Target, a lipocalin-like protein from Flavobacteriaceae: MKILGLNFFLGLTMAMAIQSCDNDDDGKGQENDITGQWHLYQRFDGDGIDPVDNGKTLTFTEENNFIDSFLPDCQGTFSMDNDTITIDMPCKDEPIQYVFSFEEMNLILVELPSTCDEGCYDIYKKK

Starting binder, an antibody Fv: VH: EVQLQQSGAELVRPGALVKLSCKASGFPVSSKAVHWVKQRPEQGLEWIGWIIPLFGMIIYDPRFRGKASITADTSSNTAYLQLSSLTSEDAAVYYCATSDSIFILIPKYWGQGTTLTVSA VL: DIQMTQSPSSLFASLGGKVTITCKASQDVDGYVAWFQHKPGKGPRLLIHYANTLAPGIPSRFSGSGSGRDYSFSISNLEPEDIATYYCLQLKYRSTFGGGTKLEIK

Predicted starting complex, target first:
């Protein structure tokens, strides 16, 4: 369902209910949604998990737009396939790929190929 | 319900190789960390390493590099511990364990253990 | 590599009593410490995680505390079922168990 239809009714600027609770017992739909803003606050570096000071914010829009707060002049697009996010940015020669996982209110990203000897992952929290 | 079922007891000769298995049910092994832990009566519990199959990540305690090889097969939902060049020091009970979270890798759910005996 | 120095290595206590076990990390582990009970023939049982949080189903007579490098674990109102070996585990780095504490009740 497209929410953009609300933009044609100026009198309907009230906050939308974010009710996505699913009581389905026979099959689990995806409850986690990449849409929104995610702040980098921790990183596993192959030895341990440490805080990240002044971490970037990643924005994923419902229109499949991607924004990296460290690259404000380079808005891109993203697509998701199973457990992989592919990001196409106009300032990059090649797409960026992440393996992702949701855990509680965290988004965990692993860049492909790995930039760390024993592997690393970044931990984002929802803003 | 989360369960880990380990393979049966092994009796092996020195210098041999053995592969122990840990089959998960109630969750996909691909999305969780699976720990391996060695238990000897005089030495207590020793952490060997973990695997997070989704990330292709395997981390070892340095003392087990070259001795242990941790793998997983996501199609059978099973993690494995391979031990090479067996000696009497390798005779132990081996546990697998998994966590609810890769954010904090707490080994919360434990298998029943596999006893490895190394006979001359 | 992080050492977890667990003390004492063994304890004798009376029913209904209280015991305290300590673990000192060689570096700051920021509260990423768990405590386990281990009985022969069974897998370890998680009691406490993140230094002071009870695992589900664990009685409140078990408790944990500490920060930085220094962590404590206590059992009050000791019962016969508490005869076991107890371990700390740090989880901030490549995980390391303490040496264990064997609890016996006289």
């Amino acid at each position: 369902m497209k929410i953009l239809g609300l933009n044609f009714f100026l009198g309907l600027t009230m906050a939308m209910a974010i009710q996505s609770c699913d009581n389905d017992d026979d099959g689990k739909g995806q409850e986690n949604d990449i849409t929104g803003q995610w702040h980098l606050y921790q990183r596993f570096d192959g030895d341990g998990i440490d805080p990240v000071d002044n971490g970037k914010t990643l924005t994923f829009t419902e229109e499949n737009n991607f924004i990296d707060s460290f690259l404000p002049d380079c808005q891109g697009t993203f697509s998701m396939d199973n457990d992989t996010i592919t990001i196409d940015m106009p300032c990059k020669d090649e797409p960026i790929q992440y393996v992702f996982s949701f855990e509680e209110m965290n988004l965990i990203l692993v860049e492909l190929p790995s930039t760390c000897d024993e592997g690393c992952y970044d931990i984002y929290k929802k803003k | 319900e989360v369960q880990l079922q380990q393979s049966g007891a092994e009796l092996v000769r020195p210098g041999a190789l053995v592969k122990l298995s840990c089959k998960a049910s109630g969750f996909p092994v691909s999305s969780k960390a699976v720990h391996w832990v060695k238990q000897r009566p005089e030495q207590g519990l020793e952490w060997i390493g973990w695997i997070i199959p989704l990330f292709g990540m395997i981390i070892y305690d340095p003392r087990f590099r070259g001795k242990a090889s941790i793998t997983a097969d996501t199609s059978s939902n099973t993690a494995y511990l391979q031990l090479s060049s067996l000696t009497s020091e390798d005779a132990a009970v081996y546990y697998c364990a998994t966590s609810d979270s890769i954010f904090i890798l707490i080994p919360k759910y434990w298998g029943q253990g596999t006893t490895l005996t190394v006979s001359a | 590599d992080i050492q977890m120095t667990q003390s004492p290595s063994s304890l004798f206590a009376s029913l209904g009593g209280k015991v305290t076990i300590t673990c000192k990390a060689s570096q700051d582990v920021d509260g990423y410490v768990a405590w386990f009970q281990h009985k022969p023939g069974k897998g370890p049982r998680l009691l406490i995680h993140y230094a002071n949080t009870l695992a589900p189903g664990i009685p409140s007579r078990f408790s944990g505390s500490g920060s930085g490098r220094d962590y404590s674990f206590s059992i009050s109102n000791l019962e016969p079922e508490d005869i076991a070996t107890y371990y700390c585990l740090q989880l901030k780095y490549r995980s390391t168990f303490g040496g264990g504490t064997k609890l016996e009740i006289k």

Binder residues are marked HC (heavy chain) or LC (light chain), and unmarked residues belong to the target. Numbering runs sequentially along each chain and follows no antibody scheme.

The site combines strand surfaces with acidic loops. CDR-H2 lies over a largely nonpolar patch that includes Phe44, Val99, Ile108, Val110 and Tyr121. CDR-H3 hydrogen bonds to Glu103 and reaches Ile123, while CDR-L3 and the framework residue HC Arg65 bring positive charge to Asp47, Asp50 and Glu118.

All structures and binding changes here come from computer prediction, and none was measured at the bench. Each mutant is made from the running best, initially the starting design, and compared with it.

## Mutant 1: HC 50

Q: What does HC Trp50His do in CDR-H2?

A: Predicted affinity falls. HC Trp50 rests against Phe44, but the mutant cannot be placed reliably, so the histidine's contacts are unknown. A smaller, more polar ring probably covers the phenyl group less well. The starting design is retained.

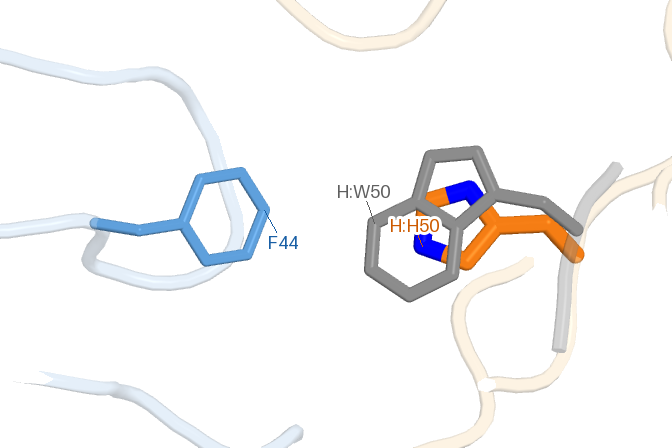
HC Trp50His beside Phe44, with the old side chain gray, the new one orange and target residues blue. Here and below, any dashes link polar atoms that lie close in one sampled model; a bond that most other predictions lack is treated as absent in the text.

## Mutant 2: HC 59 and LC 94

Q: How does the binder respond to HC Ile59Glu with LC Arg94Asn?

A: Predicted affinity is far lower, and the pair is dropped. HC Ile59 in CDR-H2 lies against Phe44 and Glu118. LC Arg94 in CDR-L3 forms salt bridges with Asp47 and Glu118 and hydrogen bonds to the backbone of Gly46 and Asp47. No dependable binding position emerges for the mutant. Adding a negative charge and removing a positive one beside these carboxylates plausibly hurts, though the two effects cannot be separated.

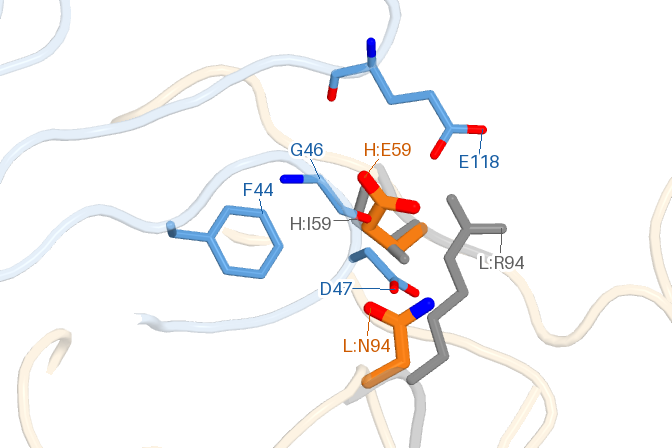
LC Arg94Asn and HC Ile59Glu, laid onto the earlier pose, with Phe44, Gly46, Asp47 and Glu118.

## Mutant 3: HC 55 and 105

Q: What follows from HC Phe55Leu together with HC Leu105Met?

A: The pair lowers predicted affinity and is set aside. HC Phe55 in CDR-H2 spans Val99, Ser101, Ile108, Val110 and Tyr121, whereas HC Leu105 in CDR-H3 only grazes Tyr121. The mutant's placement is too uncertain to read. Losing the broad aromatic ring is a tempting explanation, but the methionine could also be responsible.

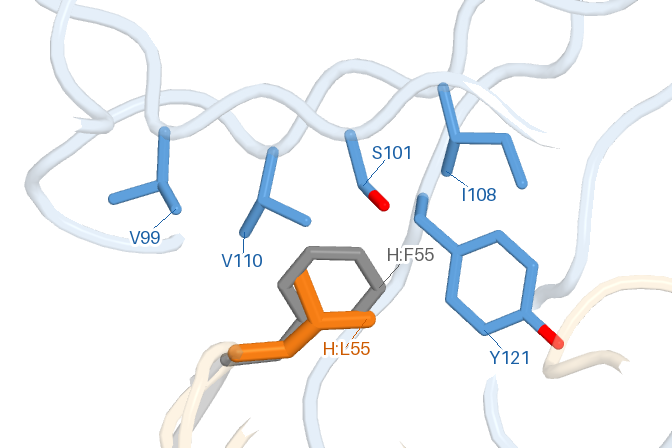
HC Phe55Leu, laid onto the earlier pose, with Val99, Ser101, Ile108, Val110 and Tyr121.

## Mutant 4: HC 102

Q: Does HC Ile102Leu, which moves a methyl branch in CDR-H3, make a difference?

A: Predicted affinity rises, and this mutant becomes the running best. HC Ile102 makes backbone hydrogen bonds to Glu103 and Tyr121 and leans on Glu103 and Ile108. In this model the leucine keeps only the bond to Glu103, so the contacts do not explain the gain.

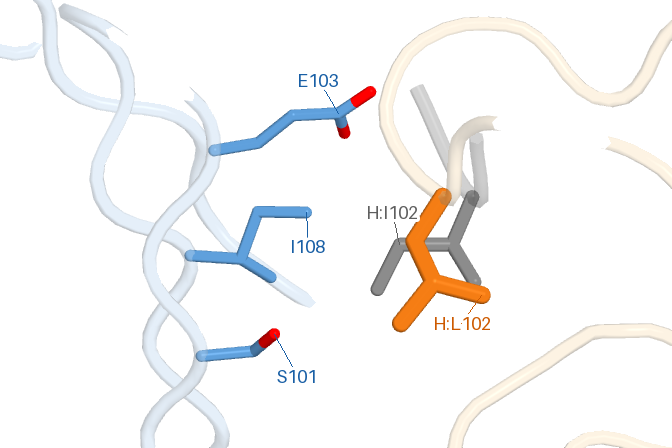
HC Ile102Leu with Ser101, Glu103 and Ile108.

## Mutant 5: HC 103

Q: What about HC Phe103Leu, one step along the loop?

A: Predicted affinity is much higher, and the mutation joins HC Leu102 in the running best. The phenylalanine sits against Tyr41, Asn106 and Ile123, with a backbone hydrogen bond to Glu103. Leucine gives up Tyr41 and that bond, and nestles among Glu103, Asn106, Ile108 and Ile123. A compact, branched side chain may fit between the two target isoleucines better than a flat ring.

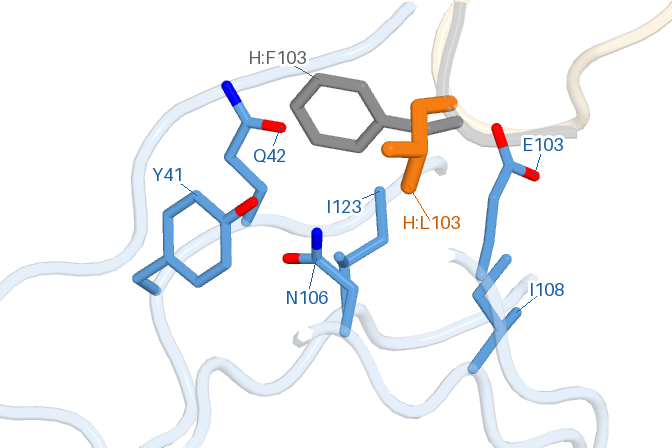
HC Phe103Leu with Tyr41, Gln42, Glu103, Asn106, Ile108 and Ile123.

## Mutant 6: HC 103

Q: How does HC Leu103Asn fare at the same position?

A: Predicted affinity falls sharply, so the leucine stays. Asparagine only brushes the four residues that leucine sits against, along with Tyr41 and Ile49. Elsewhere, HC Phe55 gains contact with Ser101, and LC Lys92 loses a hydrogen bond to the Ile49 backbone. Asparagine resembles leucine in shape but is polar, which suggests that this spot needs hydrophobic character as well as fit.

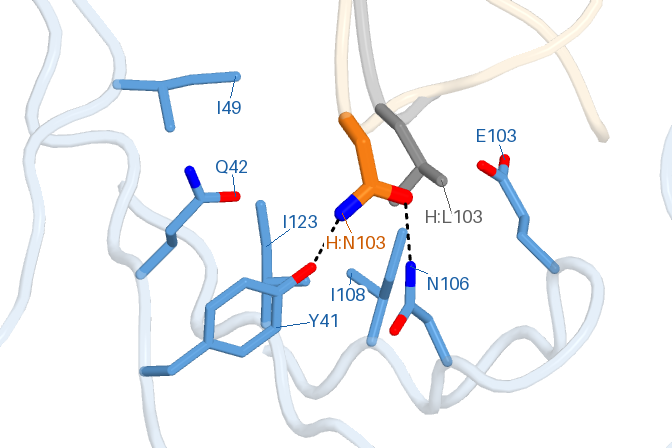
HC Leu103Asn with Tyr41, Gln42, Ile49, Glu103, Asn106, Ile108 and Ile123.

## Mutant 7: HC 102

Q: What happens with the shorter side chain of HC Leu102Val?

A: Predicted affinity is essentially unchanged, and the running best keeps leucine. In its current model, HC Leu102 touches Ile108 and makes backbone hydrogen bonds to Glu103 and Tyr121. Valine preserves these and also leans on Tyr121, while HC Phe55 loses Val99 and LC Lys92 loses its backbone-to-backbone bond with Ile49. The preserved bonds may account for the tolerance, but leave open why isoleucine does less well.

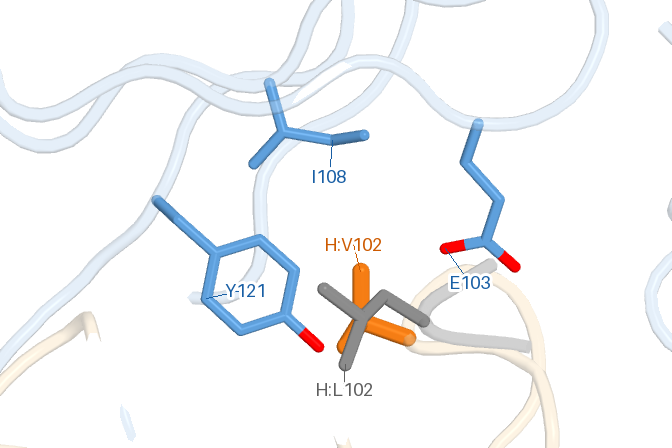
HC Leu102Val with Glu103, Ile108 and Tyr121, the old binder laid onto the new pose.

## Mutant 8: HC 57 and 104

Q: What is the effect of HC Met57Ile plus HC Ile104Thr?

A: Predicted affinity is higher, and both mutations pass into the running best. In CDR-H2, HC Met57 reaches Phe44, Gly119, Cys120 and Tyr121, while isoleucine touches only Gly119 and Cys120. HC 104 in CDR-H3 has no lasting target contact before or after.

Other residues adjust: HC Ile52 meets Tyr121, HC Phe55 meets Ser101 and HC Ile59 meets Gly46. Meanwhile HC Leu103 loses Ile108, and LC Lys92 loses its backbone-to-backbone bond with Ile49. The shorter side chain at HC 57 may let CDR-H2 settle closer, but neither mutation can be credited alone.

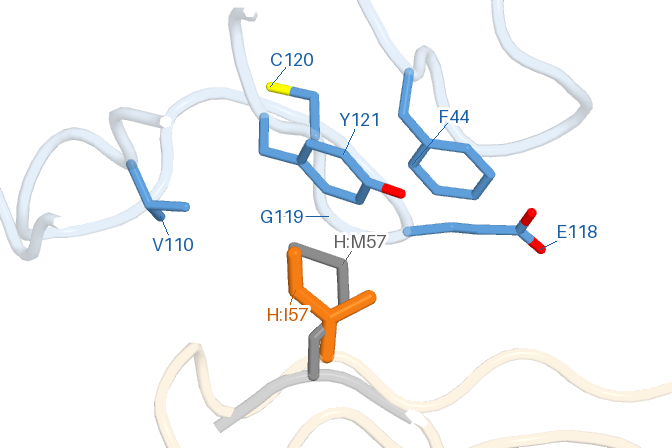
HC Met57Ile with Phe44, Val110, Glu118, Gly119, Cys120 and Tyr121.

## Mutant 9: HC 100 and LC 94

Q: What comes of HC Asp100Glu with LC Arg94Lys, both preserving charge?

A: Predicted affinity holds about level, and the pair is not adopted. Neither acid at HC 100 in CDR-H3 engages the target steadily. At LC 94, lysine keeps the Glu118 salt bridge and backbone bonding with Asp47, but lacks arginine's Asp47 salt bridge and its bond to Gly46. Positive charge here may matter more than the exact set of bonds.

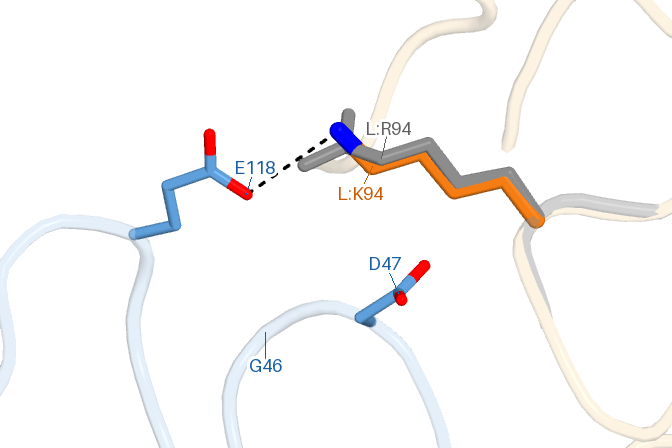
LC Arg94Lys with Gly46, Asp47 and Glu118, the old binder laid onto the new pose.

## Mutant 10: LC 92

Q: How does LC Lys92His in CDR-L3 compare?

A: Its predicted affinity is lower, so lysine remains. LC Lys92 forms a salt bridge with Asp50 and a hydrogen bond to the Ile49 backbone. Histidine merely skims Asp47, Gly48 and Asp50, although HC Leu105 picks up Phe44. Being shorter and mostly neutral, histidine is probably a poor partner for this acidic stretch.

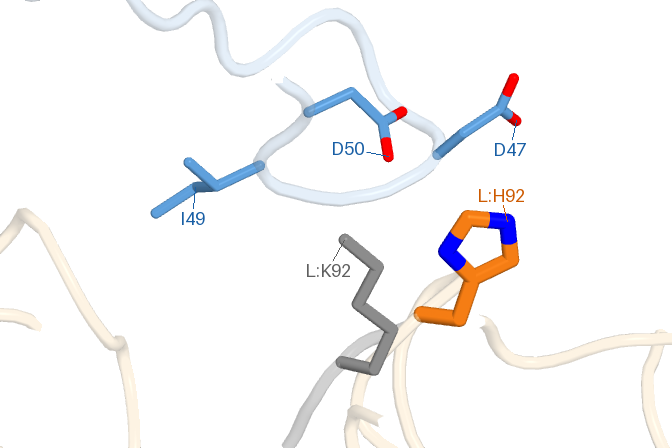
LC Lys92His with Asp47, Ile49 and Asp50.

## Mutant 11: HC 105

Q: What does HC Leu105Thr change?

A: Predicted affinity drops steeply, and the running best stands. The leucine has only glancing contact with Ile49 and Tyr121, and threonine with Tyr121 alone. So small a difference hardly explains the result. Leucine might help to shape CDR-H3, but that is conjecture.

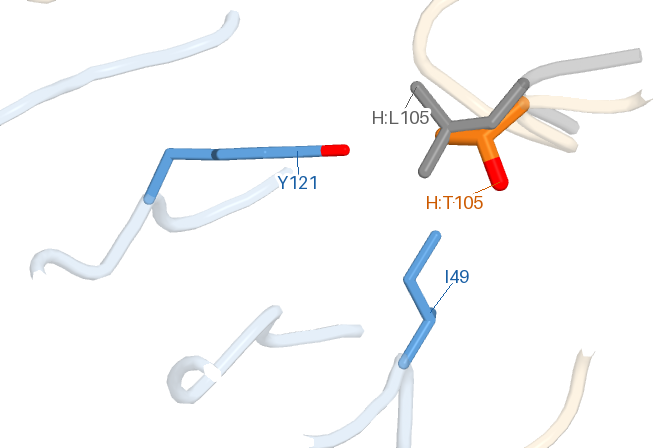
HC Leu105Thr with Ile49 and Tyr121.

## Mutant 12: HC 52 and 57

Q: What happens when HC Ile52Trp and HC Ile57Tyr put two rings into CDR-H2?

A: The result is far lower predicted affinity, and neither is kept. HC Trp52 adds Ile108 to the existing Tyr121 contact. HC Tyr57 keeps Gly119 and Cys120, adds Val110 and hydrogen bonds to the Cys120 backbone. However, the binder shifts, HC Phe55 loses Ser101 and Tyr121, and HC Ile59 loses Phe44. The added bulk seems to displace useful neighbours.

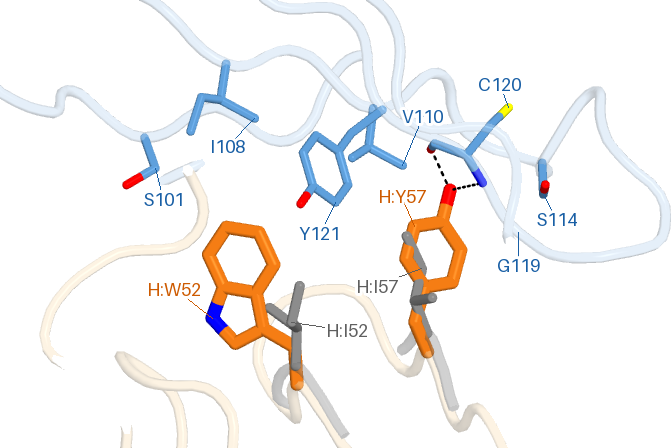
HC Ile57Tyr and HC Ile52Trp with Ser101, Ile108, Val110, Ser114, Gly119, Cys120 and Tyr121.

## Mutant 13: HC 57

Q: And HC Ile57Tyr on its own?

A: Predicted affinity again falls a long way, so isoleucine stays. Tyrosine makes the same new contacts with Val110 and Cys120, and HC Leu105 gains Phe44. Yet HC Phe55 loses Ser101, HC Leu103 loses Glu103, and LC Arg94 loses its bond to Gly46. The tyrosine suffices for a large loss, perhaps by crowding the interface, so the effect of HC Trp52 remains unknown.

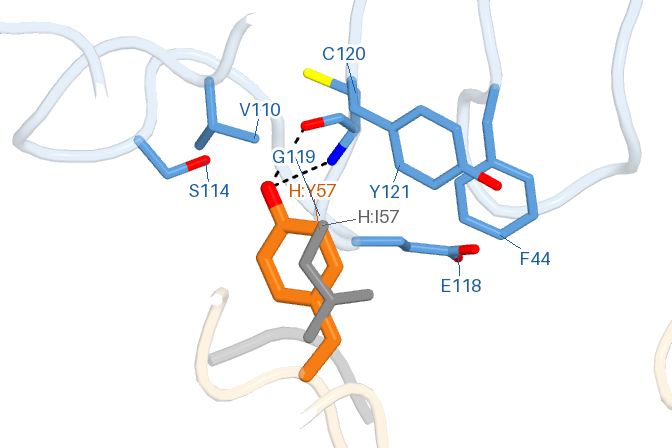
HC Ile57Tyr with Phe44, Val110, Ser114, Glu118, Gly119, Cys120 and Tyr121.

## Mutant 14: HC 50 and 105

Q: Where does HC Trp50Tyr with HC Leu105Glu lead?

A: To much lower predicted affinity, and the pair is discarded. HC Tyr50 scarcely reaches Phe44, on which tryptophan rests. HC Glu105 replaces leucine's light contacts with a hydrogen bond to Tyr121. The binder moves: HC Ile57 gains Tyr121 and HC Leu103 regains Ile108, but HC Ile52 and the HC Leu102 backbone both lose Tyr121. Either mutation could be responsible, since a smaller ring at HC 50 and a polar residue at HC 105 have each already lowered predicted affinity alone.

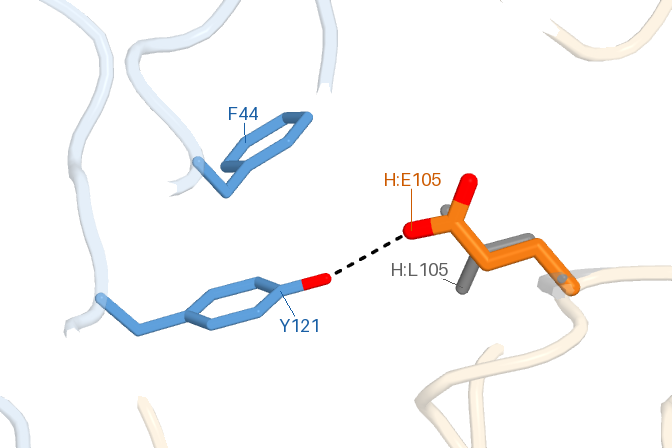
HC Leu105Glu with Phe44 and Tyr121, the old binder laid onto the new pose.

## Mutant 15: HC 54

Q: How does HC Leu54Trp in CDR-H2 turn out?

A: Predicted affinity falls, and leucine is retained. Tryptophan keeps leucine's contacts with Asp83 and Val99 and adds a hydrogen bond to the Phe100 backbone. The binder shifts, and HC Phe55 also meets Phe100. Accommodating the large ring may cost more than these additions repay.

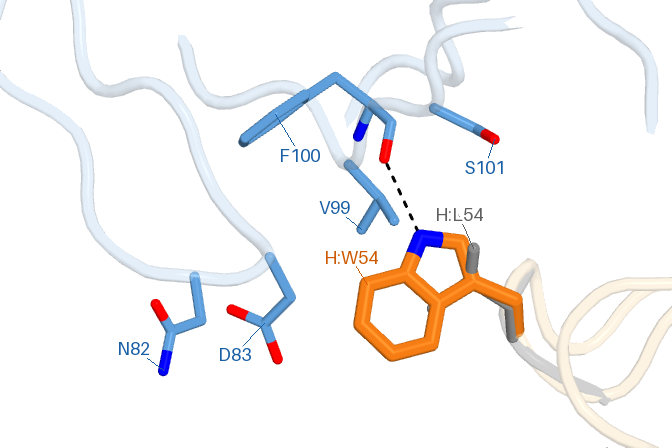
HC Leu54Trp with Asn82, Asp83, Val99, Phe100 and Ser101, the old binder laid onto the new pose.

## The overall best

Mutant 8 finishes on top, carrying HC Met57Ile, HC Ile102Leu, HC Phe103Leu and HC Ile104Thr. Its interface is modelled with confidence, and its predicted affinity is far higher than that of the starting design.

Final sequence: VH: EVQLQQSGAELVRPGALVKLSCKASGFPVSSKAVHWVKQRPEQGLEWIGWIIPLFGIIIYDPRFRGKASITADTSSNTAYLQLSSLTSEDAAVYYCATSDSLLTLIPKYWGQGTTLTVSA VL: DIQMTQSPSSLFASLGGKVTITCKASQDVDGYVAWFQHKPGKGPRLLIHYANTLAPGIPSRFSGSGSGRDYSFSISNLEPEDIATYYCLQLKYRSTFGGGTKLEIK

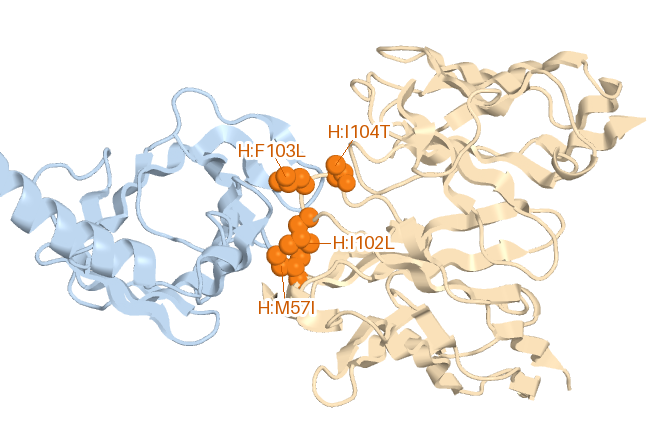
The final complex, with the target pale blue, the binder pale orange and the side chains that differ from the start as orange spheres.

## What this target wants

On the strands, the predictions favor hydrophobic side chains matched to the available space. HC Trp50 covers Phe44, and HC Phe55 spans the patch from Val99 to Tyr121, though the latter is only changed as part of a pair. Compact aliphatic residues suit HC 52, 54, 57 and 59, as far as these mutants show. In CDR-H3, the clearest preference is leucine at HC 103 beside Ile123. Leucine or valine serves at HC 102, whose backbone bonds to Glu103 and Tyr121, and leucine is worth keeping at HC 105 despite its sparse contacts.

At the acidic loops, the predictions favor positive charge: lysine at LC 92 for Asp50, and arginine, or apparently lysine, at LC 94 for Glu118, which HC Arg65 also engages.

They disfavor smaller rings at HC 50, polar residues at HC 103 and 105, bulky aromatics at HC 54 and 57, and less positive charge facing the acidic loops. A new hydrogen bond is a poor guide by itself: at HC 54, 57 and 105, mutants that add one all have lower predicted affinity.